The target is the KH type-2 domain of small ribosomal subunit protein uS3 from Methanospirillum hungatei JF-1.

Target sequence (residues named without a prefix): VERHLGHELKRAGYGGMDLIRTPLGTQVTIFAEKPGIVIGKGGKVVRTLTQDLATTYGVESPQIEVQQVD

Starting antibody Fv (heavy chain H: and light chain L:, each numbered sequentially): VH: QVQLQQSGPRLVRPSQTLSLTCAISGDSVSSSFILWSWIRQSPSRGLEWLGRTYRNGSRYDDYAVSVKSRITVNPDTSRNQFTLQLNSVTPEDTALYYCARVGFDPDDPLGAFDYWGQGTLVTVSS VL: QSALTQPASVSGSPGQSITISCTGTSSNIGDTDLVSWYQQHPDKAPKVLLYEVNQRPSGVSSRFSGSKSGNTASLTISGLQAEDQADYHCSSYDDDDEAVFGGGTKLTVL

Folding the sequences together gives this model.
């Protein structure tokens, strides 16, 4: 998962991720220098990443949030 | 069911600030999956996107280049609403103003404004 | 001037099919699938008909379909009905991630 995010989000300045299991699923925090690139047009990038986490990597009910880093 | 209810004055004098409010029910203004937007419509320019606010970890705002120096879109979590402020208005800002949302949960129509407020006709005139 | 070009008006008879075009550039139409269509009746807010070029939200009739070729997106309404008389708007996103709209098309049902 971490390697995949680093590759897909290189333009966003990917700075790591954090996973926290919750009763409703998995909270995924992505740290990036340019959050707008992680979100993408109309939310497309983050929606595609969420789908990839669920289907390709088996993350249970992922919910992605982005935090800006220096 | 998501509903967006608009309010605000319908007449504003030139050089003043246009302020509109969009109250949200069935959703949260602080949702990490929604872009809360303002769009206006006039006969001469049609539909025109003005800007948006959203929260995803932090708060982010994006504004149309044409109004960027004059616009602010503010979320208000305690009242579950968001506002439009457009400073230094001229008669060219006369339009029907809409609030609308773009959601990007898996079930949302990606990229589309799927819920709109009822519209507020704002006239800028002396 | 609108970022996306639509015909100002189109007309058709009940039962016929009509197509409304929406032409932009490679950056706002050709290279993206985030094209949406909206129906707007007089004095009403727009209502989404299609998203992602050809996807219908729940509750939208299968008479509405969409396609894209090159830098032109198209909305087709089959089995035209009187209640289809309305304004139709296309939308996409530009390189600055701003939403952009066409100038709108008035559909008259004869």
């Amino acid at each position: 998962v971490e390697r995949h995010l680093g590759h897909e989000l290189k333009r966003a300045g990917y700075g790591g991720m954090d996973l926290i299991r919750t009763p409703l699923g998995t909270q995924v925090t992505i740290f990036a220098e340019k959050p707008g690139i992680v979100i993408g047009k109309g939310g497309k990038v983050v929606r595609t990443l969420t789908q990839d986490l669920a289907t390709t990597y088996g993350v249970e009910s992922p919910q992605i949030e982005v935090q800006q880093v220096d | 069911q998501v509903q967006l209810q608009q309010s605000g004055p319908r007449l504003v004098r030139p050089s003043q600030t246009l302020s509109l409010t969009c109250a949200i029910s069935g959703d949260s203004v602080s949702s990490s999956f929604i872009l809360w937007s303002w769009i206006r419509q006039s006969p001469s320019r049609g539909l025109e996107w003005l800007g948006r606010t959203y929260r995803n970890g932090s708060r982010y705002d994006d504004y149309a280049v044409s109004v960027k120096s004059r616009i602010t879109v503010n979320p208000d979590t305690s009242r579950n609403q968001f506002t439009l402020q457009l400073n230094s208005v001229t008669p060219e800002d006369t339009a029907l103003y809409y609030c609308a949302r773009v959601g990007f949960d898996p079930d949302d129509p990606l990229g589309a404004f799927d819920y709109w407020g009822q519209g507020t006709l704002v006239t800028v005139s002396s | 001037q609108s970022a996306l070009t639509q015909p100002a008006s189109v007309s058709g008879s009940p039962g016929q099919s009509i197509t409304i075009s929406c032409t932009g550039t490679s950056s706002n139409i050709g290279d993206t699938d985030l094209v949406s269509w909206y129906q707007q009746h007089p004095d009403k807010a727009p209502k989404v008909l299609l998203y992602e070029v050809n996807q219908r939200p729940s509750g939208v009739s299968s008479r509405f379909s969409g396609s894209k070729s090159g830098n032109t997106a198209s909305l087709t309404i089959s089995g035209l009905q009187a209640e289809d008389q309305a304004d139709y708007h296309c939308s996409s996103y530009d390189d600055d991630d701003e939403a952009v709209f066409g100038g709108g098309t008035k559909l008259t049902v004869l």

All structures and effects on binding described here are computed predictions, not measurements.

## H:Pro109Gly

H:Pro109, in CDR-H3, makes no consistent contact with the target. What happens when glycine replaces it?

Prediction: The substitution is predicted to be harmful, and the starting design remains the baseline. The mutant cannot be placed reliably on the target. Proline restricts the backbone while glycine frees it, so H:Pro109 may hold its neighbours in position against target Arg47.

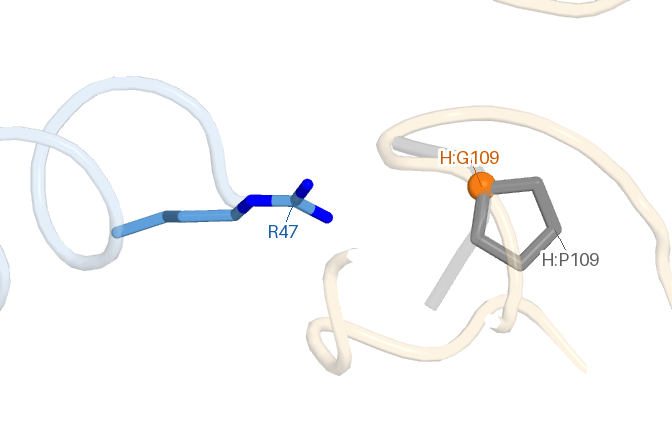
H:Pro109Gly overlaid on the baseline pose near Arg47, with the old residue in gray, the new in orange and the target in blue. The close-ups each come from a single predicted structure, whose polar contacts are dashed; the text follows the consensus of the predictions, so the two can differ.

## H:Pro109Ser

Serine is less flexible than glycine. How does it fare in place of the same non-contacting proline?

Prediction: Predicted affinity is lower, and proline stays. Again, no dependable binding arrangement emerges. Both replacements lack the proline ring, which supports the idea that it shapes the loop.

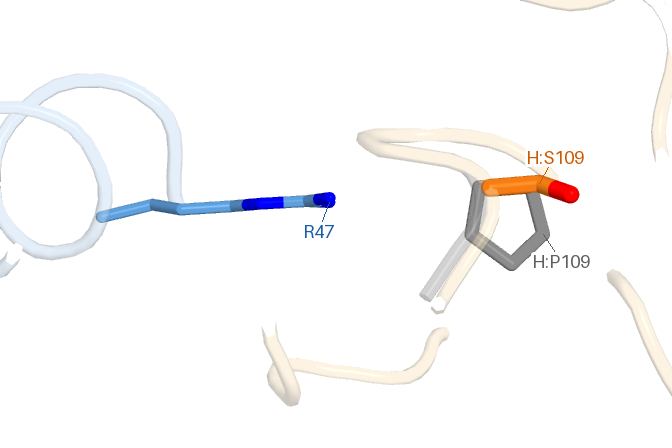
H:Pro109Ser beside target Arg47.

## H:Pro106Asp

H:Pro106, also in CDR-H3, hydrogen-bonds to target Arg47 through its backbone. What does aspartate do here?

Prediction: This change is predicted to be harmless, but it offers no advantage and is not kept. Aspartate preserves the backbone bond and adds a hydrogen bond to Gln51. H:Phe33 gains contact with Ile39, Val46 and Ile64, while H:Phe104 loses Gly43. The position is probably tolerant because its bond to Arg47 does not use the side chain.

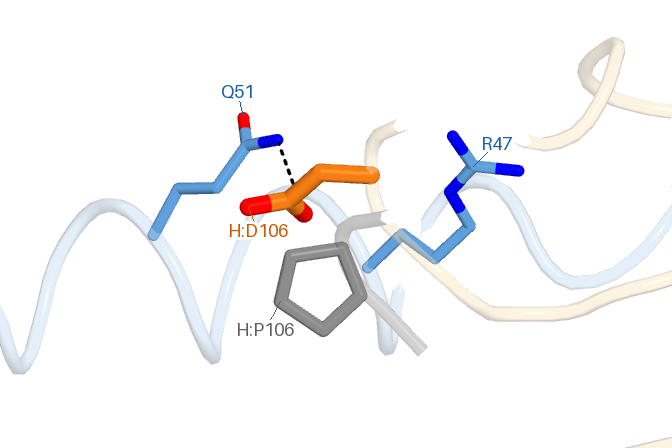
H:Pro106Asp with target Arg47 and Gln51.

## H:Asp105Gly

The backbone of neighbouring H:Asp105 also hydrogen-bonds to target Arg47. What follows from removing its acidic side chain?

Prediction: Predicted affinity is higher, and this mutant becomes the baseline. Glycine keeps the bond to Arg47, although H:Pro106 loses its own, and H:Val102 now rests against Gly42. The negative charge was apparently unnecessary despite the nearby arginine, and glycine may let the loop settle with less strain.

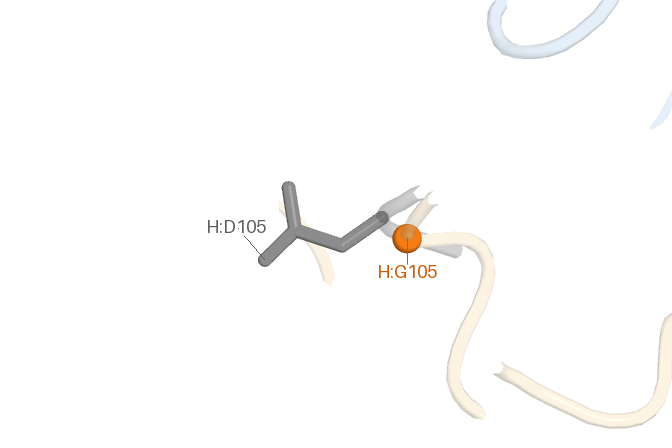
H:Asp105Gly, with no target residue close enough to be drawn.

## H:Phe104Gln

H:Phe104, in CDR-H3, lies against target Gly43 and Val46. How does polar glutamine compare?

Prediction: It is predicted to be very harmful, so phenylalanine stays. The modelled complex is too uncertain to assign new contacts. A flat, nonpolar ring suits the exposed backbone of a glycine and the methyl groups of a valine, and flexible glutamine probably cannot cover this patch as well.

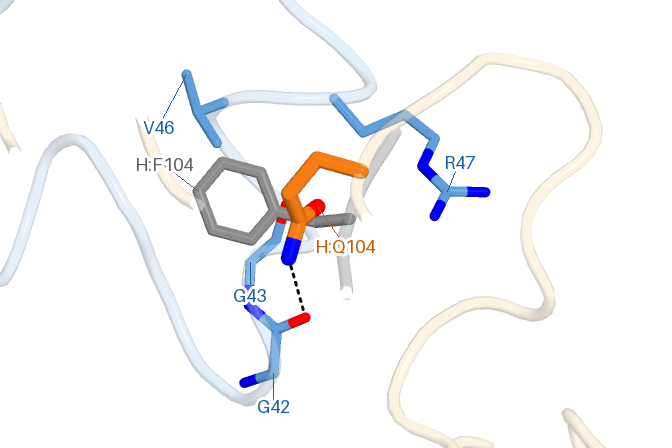
H:Phe104Gln with target Gly42, Gly43, Val46 and Arg47.

## H:Tyr54Trp

In CDR-H2, H:Tyr54 touches target Ile39. What is the effect of a larger aromatic side chain?

Prediction: Predicted affinity is about the same, and the baseline keeps tyrosine. Tryptophan reaches Val46 and Val66 as well as Ile39, and H:Phe104 gains contact with Arg47, but H:Asn56 loses Ile39. These shifts may offset one another, so wider contact need not mean a better fit.

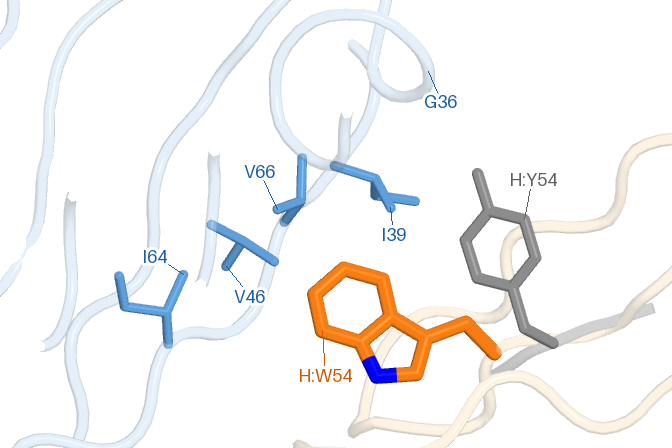
H:Tyr54Trp among target Gly36, Ile39, Val46, Ile64 and Val66.

## L:Asp94Ser

L:Asp94, in CDR-L3, only grazes target Lys41 in the baseline. Does exchanging its charge for a hydroxyl group matter?

Prediction: The exchange is predicted to be harmless and is not carried forward. Serine has the same marginal contact with Lys41, which suggests that the aspartate's charge contributes little from this position.

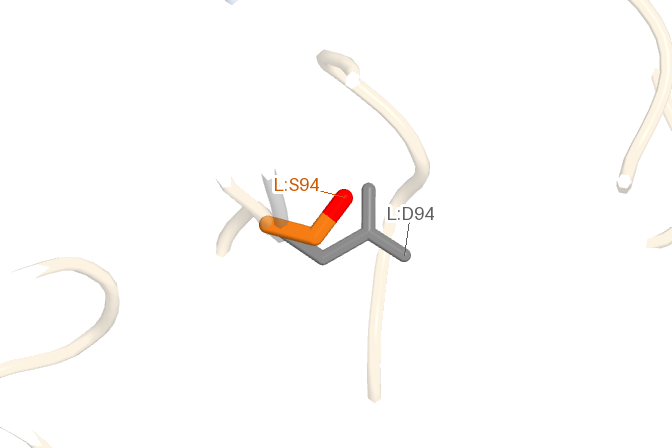
L:Asp94Ser, with no target residue near enough to show.

## H:Leu35Phe

H:Leu35, in CDR-H1, sits against target Gly42. What happens when a ring replaces its branched side chain?

Prediction: The substitution is predicted to be helpful and joins H:Asp105Gly in the baseline. Phenylalanine spans Ile39, Gly42 and Gly43, probably because a flat face fits closely over the glycine-rich loop. Elsewhere, H:Phe33 meets Gln63, the L:Ser27 backbone hydrogen-bonds to Lys41, and L:Asp97 bonds to the Gly42 backbone. The contacts of H:Val102 with Gly42 and L:Leu34 with Lys44 are lost.

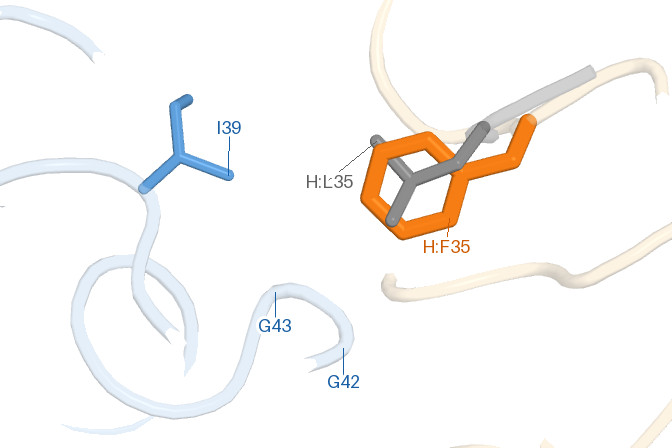
H:Leu35Phe with target Ile39, Gly42 and Gly43.

## H:Phe33Leu

H:Phe33, in the same loop, now touches target Gln63. How does the smaller leucine fare?

Prediction: There is little change in predicted affinity, and the baseline stands. Leucine has no lasting contact with the target, while the L:Asp94 backbone gains a hydrogen bond to Lys41. The ring's contact with Gln63 seems dispensable.

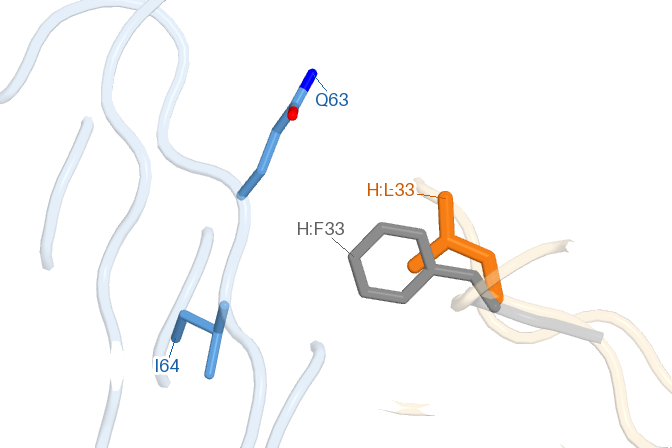
H:Phe33Leu near target Gln63 and Ile64.

## H:Phe104Gln alongside H:Phe35

H:Phe104 still covers target Gly43 and Val46, but H:Phe35 now touches Gly43 too. What does glutamine at H:104 do in this setting?

Prediction: Once more, predicted affinity is far lower, and phenylalanine is retained. The mutant has no trustworthy placement on the target. The ring at H:35 apparently cannot stand in for the one at H:104.

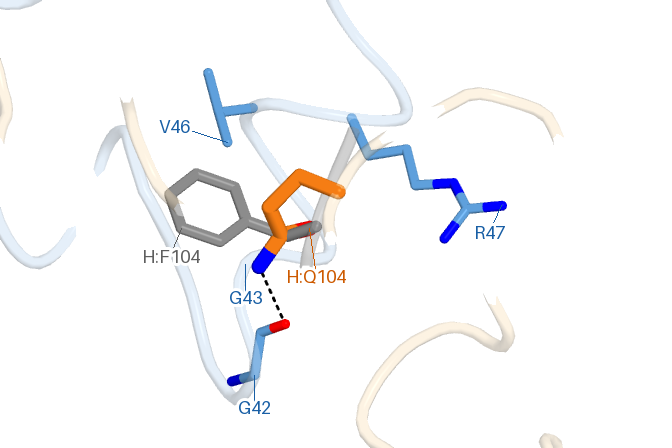
H:Phe104Gln shown against target Gly42, Gly43, Val46 and Arg47.

## H:Tyr60Phe

H:Tyr60, in CDR-H2, leans on target Pro35 and hydrogen-bonds to the backbone of Val66. What comes of removing its hydroxyl group?

Prediction: Removal is predicted to be harmless, though tyrosine stays in the baseline. Phenylalanine keeps the Pro35 contact and loses the hydrogen bond. That bond may bring little net benefit, since both partners must give up water to form it.

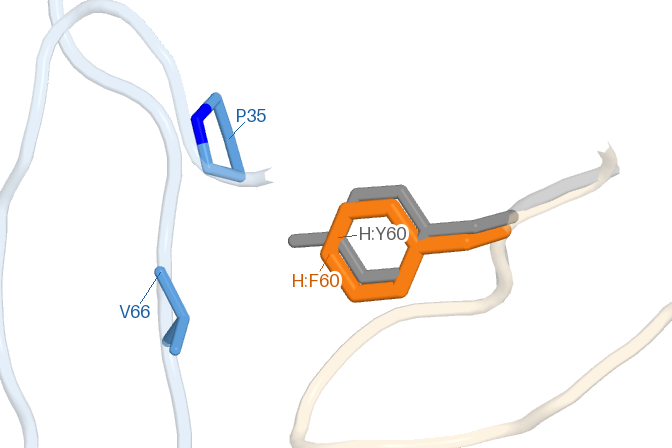
H:Tyr60Phe with target Pro35 and Val66.

## H:Asn56Leu

H:Asn56, also in CDR-H2, touches target Ile39 and hydrogen-bonds to the strand backbone at Ile64 and Val66. How does nonpolar leucine, of similar size, compare?

Prediction: Leucine gives higher predicted affinity and enters the baseline. It keeps contact with Ile39 and forms a backbone-to-backbone hydrogen bond with Val66, while the bond to Ile64 disappears. A hydrophobic side chain is probably a better partner for isoleucine, and the main chain can still pair with the strand.

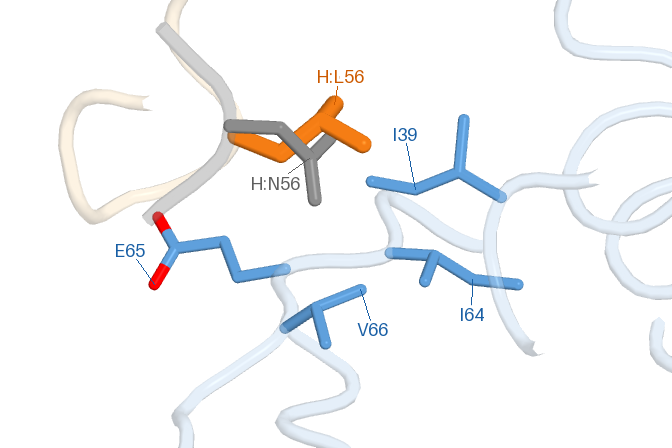
H:Asn56Leu with target Ile39, Ile64, Glu65 and Val66.

## H:Val102Ala

H:Val102, in CDR-H3, has no persistent target contact in this baseline. What does trimming it to alanine do?

Prediction: Predicted affinity is essentially unchanged, and valine stays. Alanine also makes no stable contact. The L:Tyr93 backbone loses a hydrogen bond to Lys41, apparently at little cost.

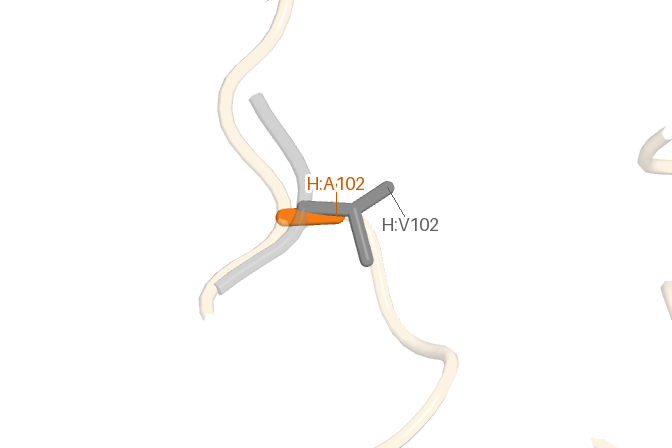
H:Val102Ala, with no target residue within drawing distance.

## L:Ser27Ile

In CDR-L1, L:Ser27 hydrogen-bonds through its backbone to target Lys41. What is the effect of a bulkier, nonpolar residue?

Prediction: Isoleucine is predicted to be harmless but is not adopted. The backbone bond survives, which may explain the tolerance. A salt bridge between L:Asp95 and Lys41 is lost without an evident penalty.

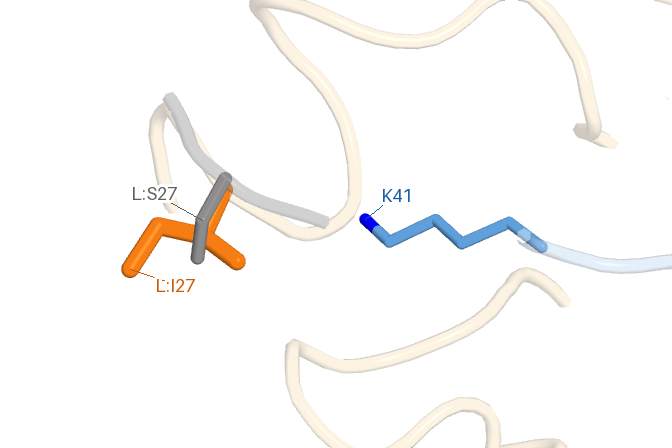
L:Ser27Ile beside target Lys41.

## L:Asp97Tyr

L:Asp97, in CDR-L3, lies against target Lys41 and hydrogen-bonds to the Gly42 backbone. How does tyrosine fare here?

Prediction: The mutant roughly matches the baseline in predicted affinity, so aspartate remains. Tyrosine gives up the Gly42 bond but touches Gly36, Ile37 and Lys41, and H:Phe33 gains contact with Val46. The added packing may compensate for the lost bond.

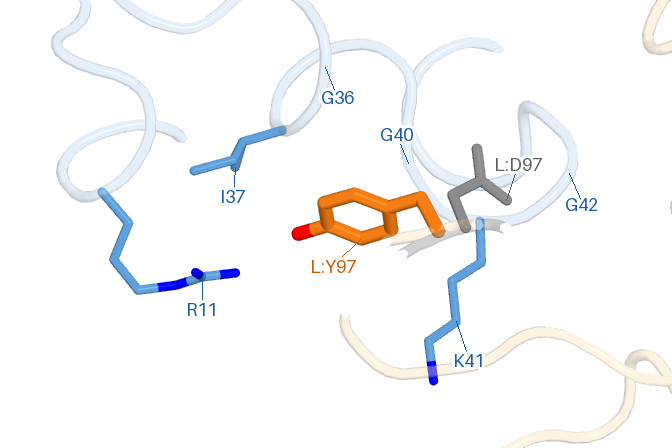
L:Asp97Tyr among target Arg11, Gly36, Ile37, Gly40, Lys41 and Gly42.

## L:Leu34Asp

L:Leu34, in CDR-L1, rests against target Lys41. What happens when a negative charge is placed beside this lysine?

Prediction: Predicted affinity is much lower, and leucine is kept. Aspartate makes only glancing contact with Lys41 and Lys44. Leucine probably covers the hydrocarbon stem of Lys41, whereas the short aspartate may shed water without gaining a good salt bridge. The L:Tyr93 backbone bond to Lys41 also disappears, but H:Val102Ala tolerates that loss, so it is unlikely to be the main cause.

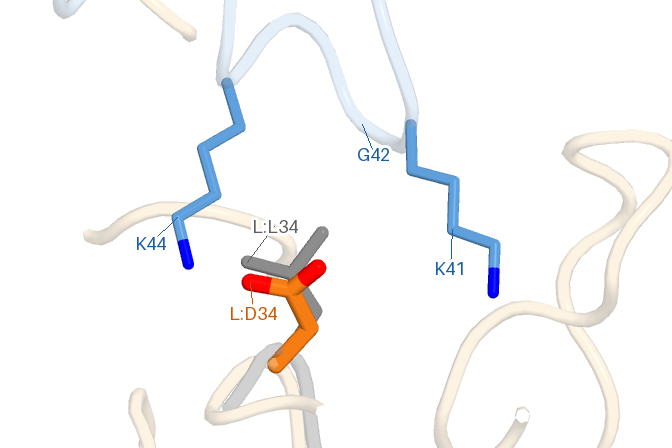
L:Leu34Asp with target Lys41, Gly42 and Lys44.

## L:Asp97Asn

L:Asp97 still contacts target Lys41 and bonds to the Gly42 backbone. What does its neutral counterpart, asparagine, do?

Prediction: The substitution is predicted to be harmless, and the baseline is unchanged. Asparagine stays against Lys41 and bonds to the backbone of Gly36 instead. H:Tyr60 gains packing against Val66, while L:Tyr93 loses its bond to Lys41. With tyrosine also tolerated, this position does not seem to need a charge.

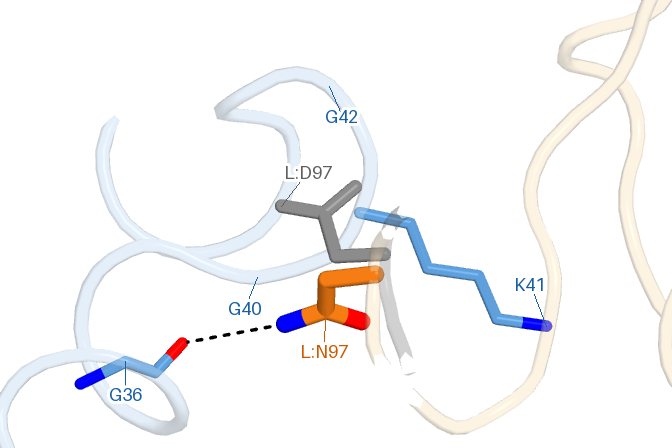
L:Asp97Asn with target Gly36, Gly40, Lys41 and Gly42.

## What the predictions favor

The best design of the series is H:Leu35Phe + H:Asn56Leu + H:Asp105Gly, with far higher predicted affinity than the start and a confidently modelled interface.

Its sequence: VH: QVQLQQSGPRLVRPSQTLSLTCAISGDSVSSSFIFWSWIRQSPSRGLEWLGRTYRLGSRYDDYAVSVKSRITVNPDTSRNQFTLQLNSVTPEDTALYYCARVGFGPDDPLGAFDYWGQGTLVTVSS VL: QSALTQPASVSGSPGQSITISCTGTSSNIGDTDLVSWYQQHPDKAPKVLLYEVNQRPSGVSSRFSGSKSGNTASLTISGLQAEDQADYHCSSYDDDDEAVFGGGTKLTVL

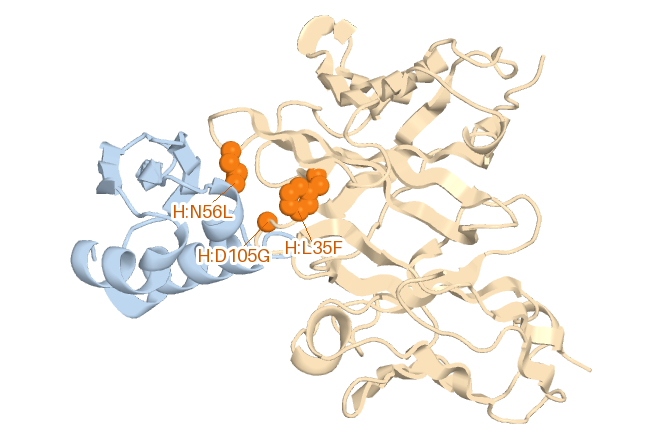
The whole final complex, with the target in pale blue, the binder in pale orange and the side chains that differ from the start as orange spheres.

The predictions favor nonpolar cover over the target's Gly40 to Gly43 loop and the helical residues on either side. Phenylalanine suits both H:35, over Gly42 and Gly43, and H:104, over Gly43 and Val46. Leucine suits H:56, against Ile39, and L:34, against Lys41.

Many of the polar contacts use the binder's backbone. H:Leu56 pairs with Val66, while H:Gly105, H:Pro106 and H:Asp108 hold Arg47, with H:Leu110 lying against Lys44 and Arg47. In CDR-H3, glycine at H:105 and proline at H:109 are favored, probably for the loop shape they allow.

The substitutions tried at H:33, H:54, H:60, H:102, H:106, L:27, L:94 and L:97 make little predicted difference, even when they add contacts. The predictions argue against replacing H:Pro109 with a small, flexible residue, exchanging the H:Phe104 ring for a polar side chain such as glutamine, and putting aspartate at L:34 simply because target lysines are nearby.